Q: The target is the HPr family phosphocarrier protein from Paenibacillus: MRVHEFAVKEQLSREQLVHISTEASRFSSTITITYSIGESEHRIDVKSLLGMMLMIVVPGSTIRMTAAGEDDLEALEYLIPMLEGSGQYLTTD

The starting design is a 69-residue minibinder: PEITEELVERFAPKIETYLEKAYANGISGGQVDYIVRRMRKIVKENGVDLTDDETDELLIKYFFWKDEQ

A model of the two together, with the target as the first chain:
């Protein structure tokens, strides 16, 4: 099991969320995003498209990604940049 | 059955009403799974016999359709 916390720098678009969930489905590991609003902890299965569509993360918020399985490290290394914003498309300002 | 924009528009008001309520009330906490189940129930209760996969396709298309409005 691998765990990494990071900040989401910008709001993700619907297309980006679909892409992330689709790419996550290529890994055999269970991949979960966890974040808190107030005292409530929210958990989303990244492979669930509808779960990803409902994600409400304020830019700058810290989230935790957990991967558990044979390819857990590879999954985190591939997916975190897509969520963190370093793998987000460079939108020309 | 094919998930058309007309079918999405048929369900959109009920989905929107539920999501507005859920969002305004701060329904949260393990609750992404609960909200997903409630949206699926809205689709299934309103008259079209869709498979689970088709229900999810309709709901995904709703989010994209909503962004275009």
């Amino acid at each position: 099991m691998r765990v990494h916390e990071f900040a989401v720098k910008e709001q993700l678009s619907r297309e980006q969320l679909v892409h992330i969930s689709t790419e996550a489905s290529r890994f055999s590991s269970t991949i979960t995003i966890t974040y808190s609003i107030g005292e409530s902890e929210h958990r989303i299965d990244v492979k669930s498209l509808l779960g990803m569509m409902l994600m409400i993360v304020v830019p700058g918020s810290t989230i935790r990604m957990t991967a558990a399985g044979e390819d857990d490290l590879e999954a985190l290394e591939y997916l975190i940049p897509m969520l963190e914003g370093s793998g987000q498309y460079l939108t020309t300002d | 059955p094919e998930i058309t924009e007309e079918l999405v528009e048929r369900f959109a008001p009920k989905i929107e009403t539920y999501l507005e309520k859920a969002y305004a009330n701060g329904i949260s906490g393990g609750q992404v799974d609960y909200i997903v189940r409630r949206m699926r129930k809205i689709v299934k209760e309103n008259g079209v016999d869709l498979t689970d996969d088709e229900t999810d396709e309709l709901l995904i298309k709703y989010f994209f359709w909503k962004d275009e409005q």

How does it sit?

A: Every structure and binding outcome here is computed, not measured. The binder's I35 and M39 (helix 2) meet target L54, while V36 (helix 2), L59 and I60 (helix 3) gather around target L50. Further along helix 3, F63, F64 and D67 lie against target R14. From helix 1, Y23 reaches target I56.

Q: Binder Y23 touches target I56, I60 target L49 and L50, and F63 target R14 and M53. If this parent sequence acquires Y23→R + I60→E + F63→R, which way would binding move?

A: Sharply downward, most likely. No reliable bound arrangement emerges. Charges at formerly hydrophobic contacts are probably costly, though no single mutation can be blamed.

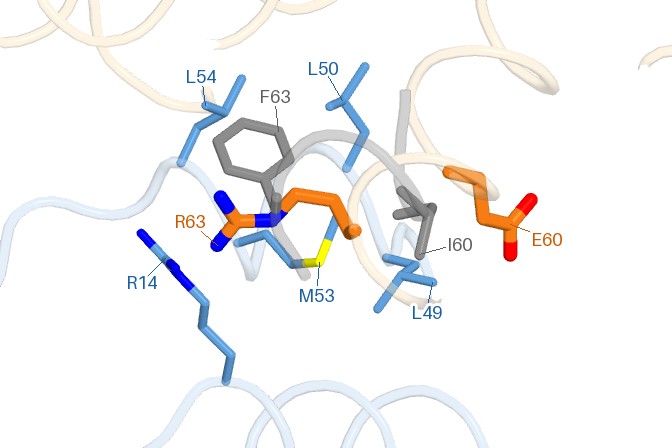
F63→R and I60→E near target R14, L49, L50 and M53, with old side chains gray, new ones orange and target residues blue. Throughout, dashed lines are the polar contacts of just the one model drawn; the description keeps to bonds found in a majority of the models.

Q: Characterise Y23→W + L59→V + F63→D, where the leucine rests against target L50.

A: Very unfavourable: predicted binding suffers badly, and the binder's placement is uncertain. Aspartate seems a poor substitute for a ring beside target M53, but the other mutations may contribute.

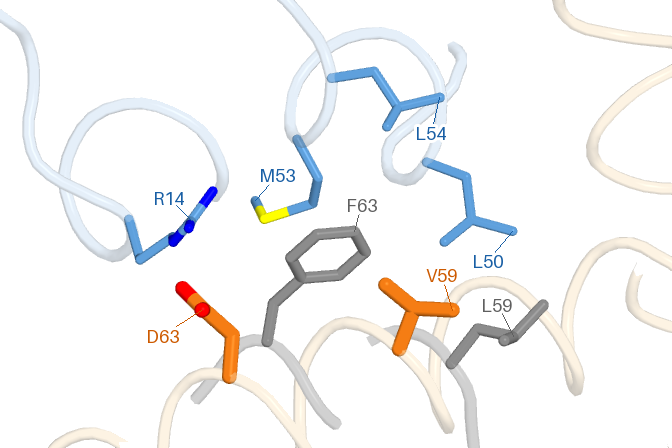
F63→D and L59→V, laid onto the parent's pose, with target R14, L50, M53 and L54.

Q: Binder F64 lies across target R14, E15 and V18. Does the F64→L variant bind more tightly?

A: No, predicted binding is weaker. Leucine only grazes target R14 and E15 and loses V18, suggesting that this helical surface needs the ring's breadth.

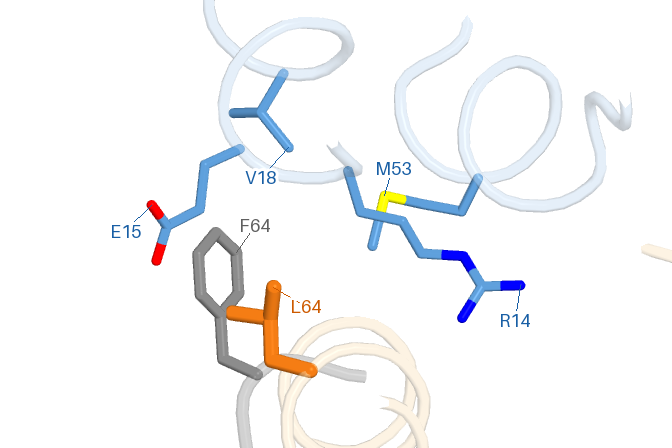
F64→L with target R14, E15, V18 and M53.

Q: S28, in a binder loop, brushes target H42. Is it correct that S28→D outperforms the parent sequence?

A: No, predicted performance is on par. Aspartate skims target E41 and H42, apparently too lightly to matter.

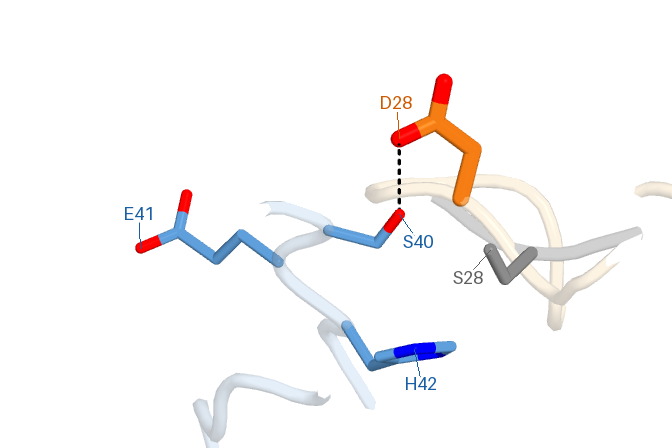
S28→D with target S40, E41 and H42.

Q: Which direction does affinity move with L59→I, at the contact with target L50?

A: Nowhere, by prediction. Isoleucine, equally large and hydrophobic, keeps that contact.

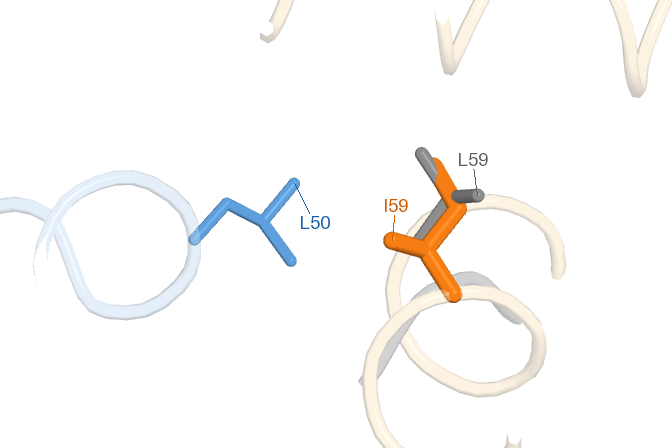
L59→I with target L50.

Q: Suppose Y23→P + L59→Q + F63→M replaces the residues touching target I56, L50, R14 and M53. Where would binding go?

A: Far downward, most likely, with no dependable model of the complex. Proline may disrupt helix 1 and glutamine puts a polar group beside a target leucine, but the effects cannot be separated.

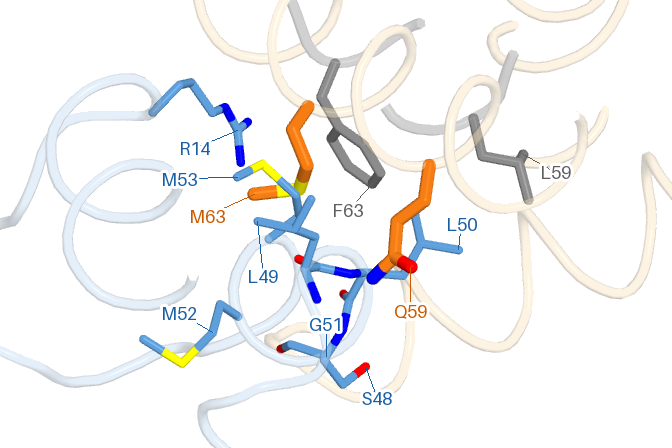
F63→M and L59→Q, laid onto the parent's pose, with target R14, L49, L50 and M53.

Q: What is the effect of L59→Y, again facing target L50?

A: Unfavourable: modelled binding suffers. Tyrosine still meets target L50, so the contacts leave this unexplained. Since isoleucine is tolerated, bulk may be the problem.

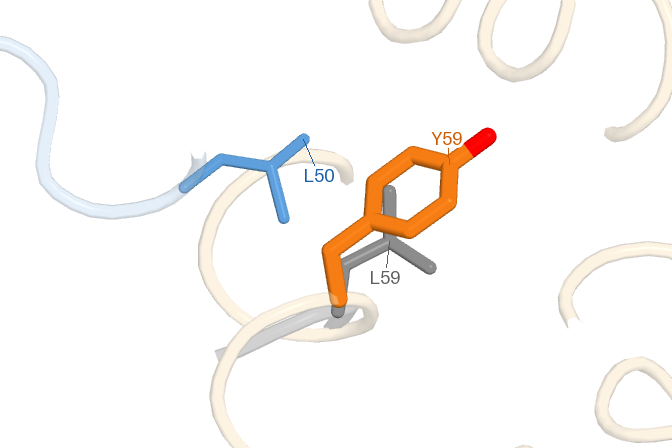
L59→Y with target L50.

Q: Binder D67 forms a salt bridge with target R14. Does D67→W bind more tightly?

A: No, it is predicted to bind more weakly. Tryptophan settles against target L12 and L17, and the binder shifts. Its I27 gains a backbone hydrogen bond to target R43, but V36, F63 and F64 lose target L50, R14 and E15, respectively. Accommodating the large ring seems to disturb the existing fit.

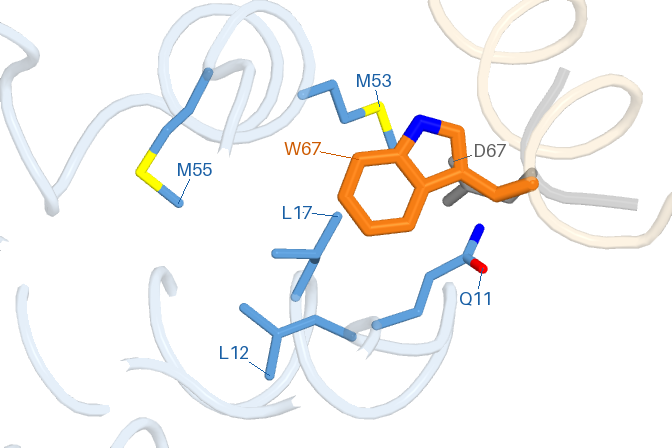
D67→W, with the old binder laid onto the new pose, near target L12, L17 and M53.

Q: In the binder, G30 has no steady partner, V36 touches target L50, and D67 pairs with target R14. Does G30→A + V36→I + D67→S outperform the parent sequence?

A: No, the computed result is on par. Alanine also lacks a partner, isoleucine keeps target L50, and serine just brushes target R14. The salt bridge looks dispensable, unless the other mutations compensate.

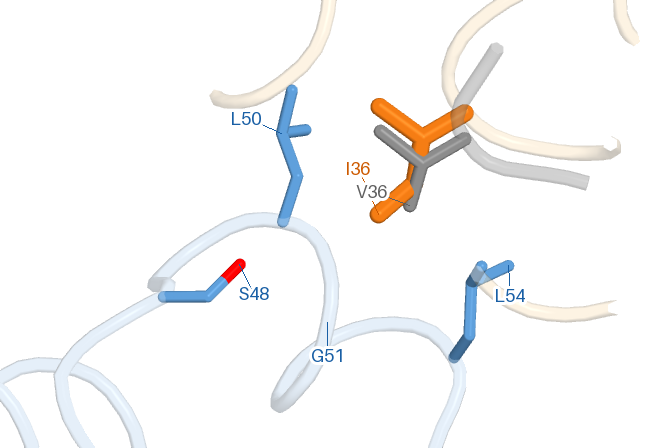
V36→I with target S48, L50, G51 and L54.

Q: Binder I35 leans on target L54. Which way does affinity move with I35→E?

A: It is expected to stay put. Glutamate makes only glancing contact with target L54, so this position probably contributes little.

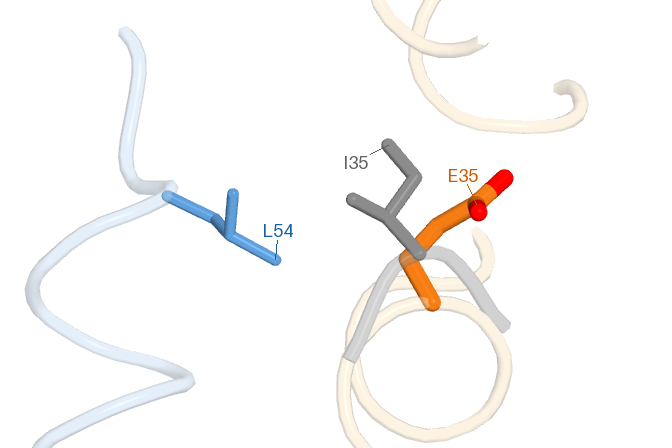
I35→E with target L54.

Q: Binder Y23 meets target I56, S28 brushes target H42, and I60 touches target L49 and L50. With Y23→R + S28→D + I60→M, where would binding go?

A: Upward, most likely, and this variant becomes the parent sequence. Methionine keeps both leucines and adds target M53, while binder F63 gains target L50. Arginine has no stable partner, and aspartate skims target S40, E41 and H42. Fuller hydrophobic packing is a plausible reason, especially as S28→D alone is neutral, but I60→M is never tested separately.

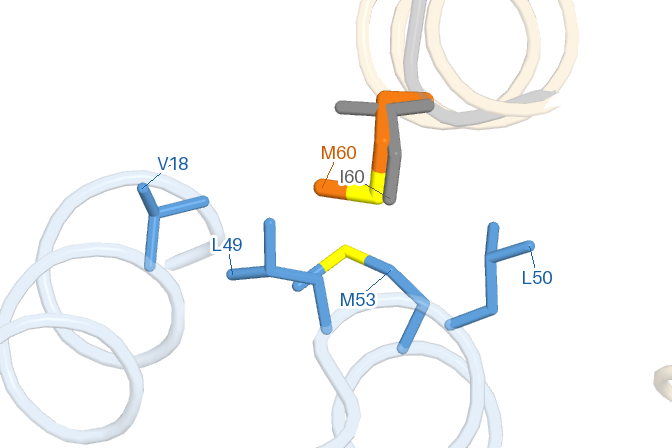
I60→M with target V18, L49, L50 and M53.

Q: Binder D56 and L59 touch target L50, and F63 now spans target R14, L50, M53 and L54. Characterise D56→E + L59→I + F63→L.

A: Unfavourable: predicted binding suffers. Positions 56 and 59 keep target L50, but L63 retains only target R14 and M53. The binder shifts, its I35, V36 and M39 lose their contacts, and its R23 nears the like charge of target R14. With L59→I neutral earlier, losing the ring is the likeliest cause, though D56→E may contribute.

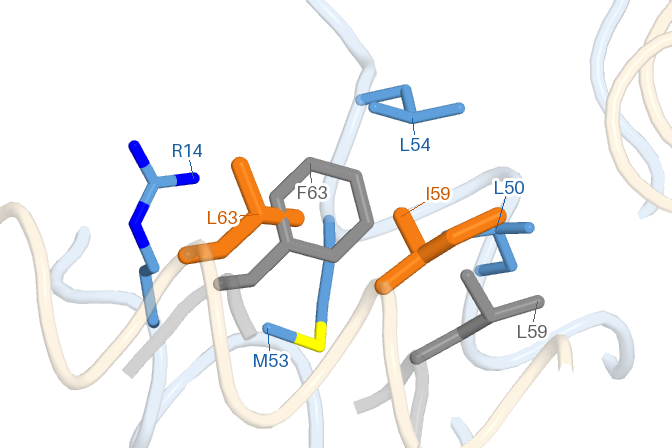
F63→L and L59→I with target R14, L50, M53 and L54.

Q: Binder D28 skims target S40, E41 and H42. Does D28→P bind more tightly?

A: No, predicted binding is essentially unchanged. Proline still grazes target S40 and E41, and such light contact seems to ask little of the side chain.

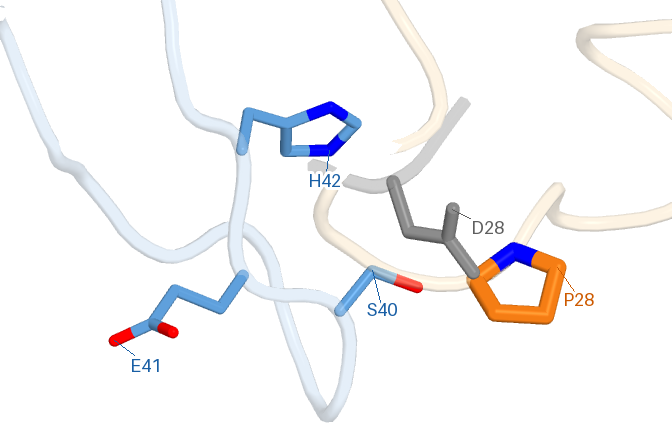
D28→P with target S40, E41 and H42.

Q: G29, in the binder's helix 2, lightly contacts target E41, H42 and R43. Is it correct that G29→Q outperforms the parent sequence?

A: Correct, as predicted, and it is carried forward. Q29 pairs backbone to backbone with target R43, lies against target D45, and hydrogen-bonds to D45's backbone and to target S48. Binder R23 also bonds to the backbones of target M53 and L54. Anchoring at the target's strand apparently outweighs the hydrophobic contacts lost by binder V36, M39 and F63.

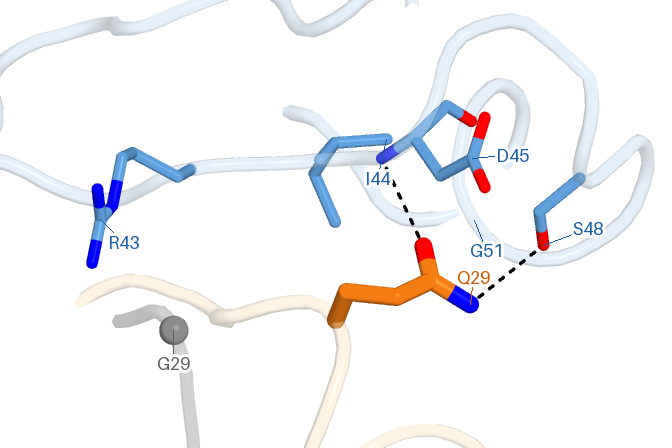
G29→Q, with the old binder laid onto the new pose, near target R43, I44, D45 and S48.

Q: Given those bonds to target R43, D45 and S48, which direction does affinity move with Q29→N?

A: Steeply downward, in the prediction. Asparagine keeps the bonds to the backbones of target R43 and D45 but, one carbon shorter, misses target S48. The binder's neighbouring loop also trades partners, losing I27's hydrogen bond to target Y35, among others. Reach probably matters, both directly and in positioning that loop.

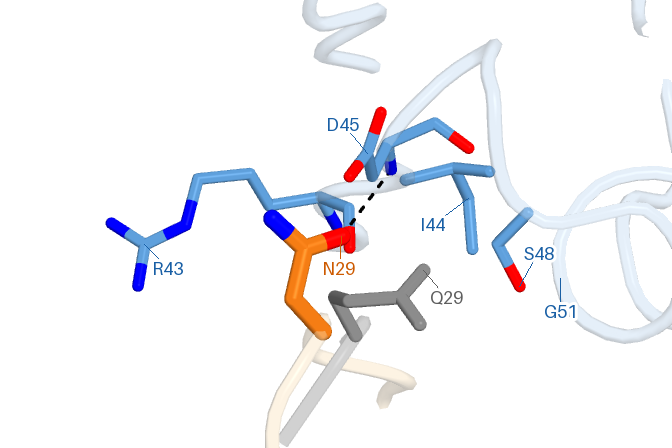
Q29→N with target R43, I44, D45 and S48.

Q: If the parent sequence acquires D67→E, at the salt bridge with target R14, which way would binding move?

A: Upward, most likely, so the mutation is kept. Glutamate rests against target S13 and R14 and hydrogen-bonds to R14's backbone in place of the salt bridge. Binder F63 exchanges target R14 for L50. The extra length seems to put the carboxylate within reach of the backbone where the target's helix begins.

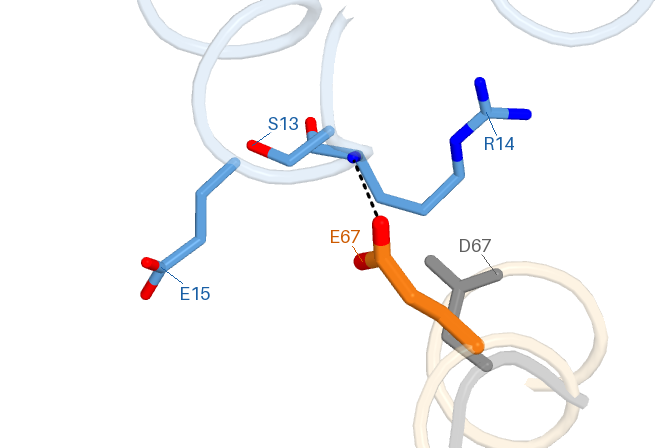
D67→E with target S13, R14 and E15.

Q: Which design is best overall?

A: The one carrying Y23→R + S28→D + G29→Q + I60→M + D67→E, with a confidently modelled interface and far better predicted binding than the start: PEITEELVERFAPKIETYLEKARANGIDQGQVDYIVRRMRKIVKENGVDLTDDETDELLMKYFFWKEEQ

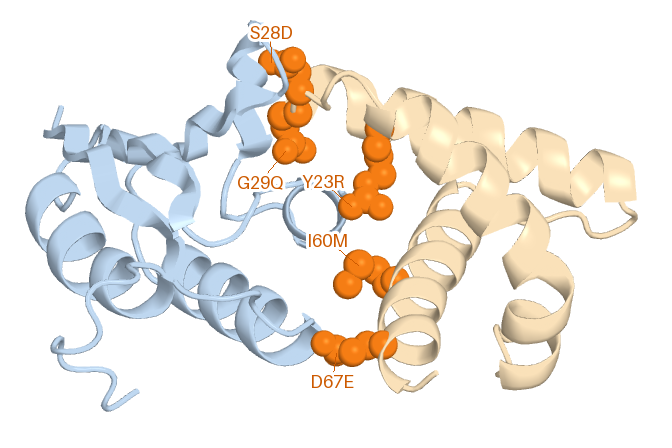
The final complex, with the target pale blue, the binder pale orange and side chains that differ from the start as orange spheres.

Q: What does this target want from a binder?

A: The predictions favour hydrophobic cover over target L49, L50, M53 and L54, supplied by binder M60, F63 and leucine or isoleucine at 59, with help from L19 and V32. They also favour an aromatic ring at binder 64, across target R14, E15 and V18.

Around that core, they reward polar side chains long enough to make hydrogen bonds: glutamine at binder 29 for target D45 and S48, and glutamate at 67 for the backbone of target R14. Binder R23 bonds to the backbones of target M53 and L54, though its own contribution is not isolated. Positions 28 and 35 appear tolerant.

They disfavour shortening Q29 to asparagine, swapping F64 for leucine, and placing tyrosine at 59 or tryptophan at 67. Replacing F63 or putting charge at 60 also looks risky, although that evidence comes only from combined mutations.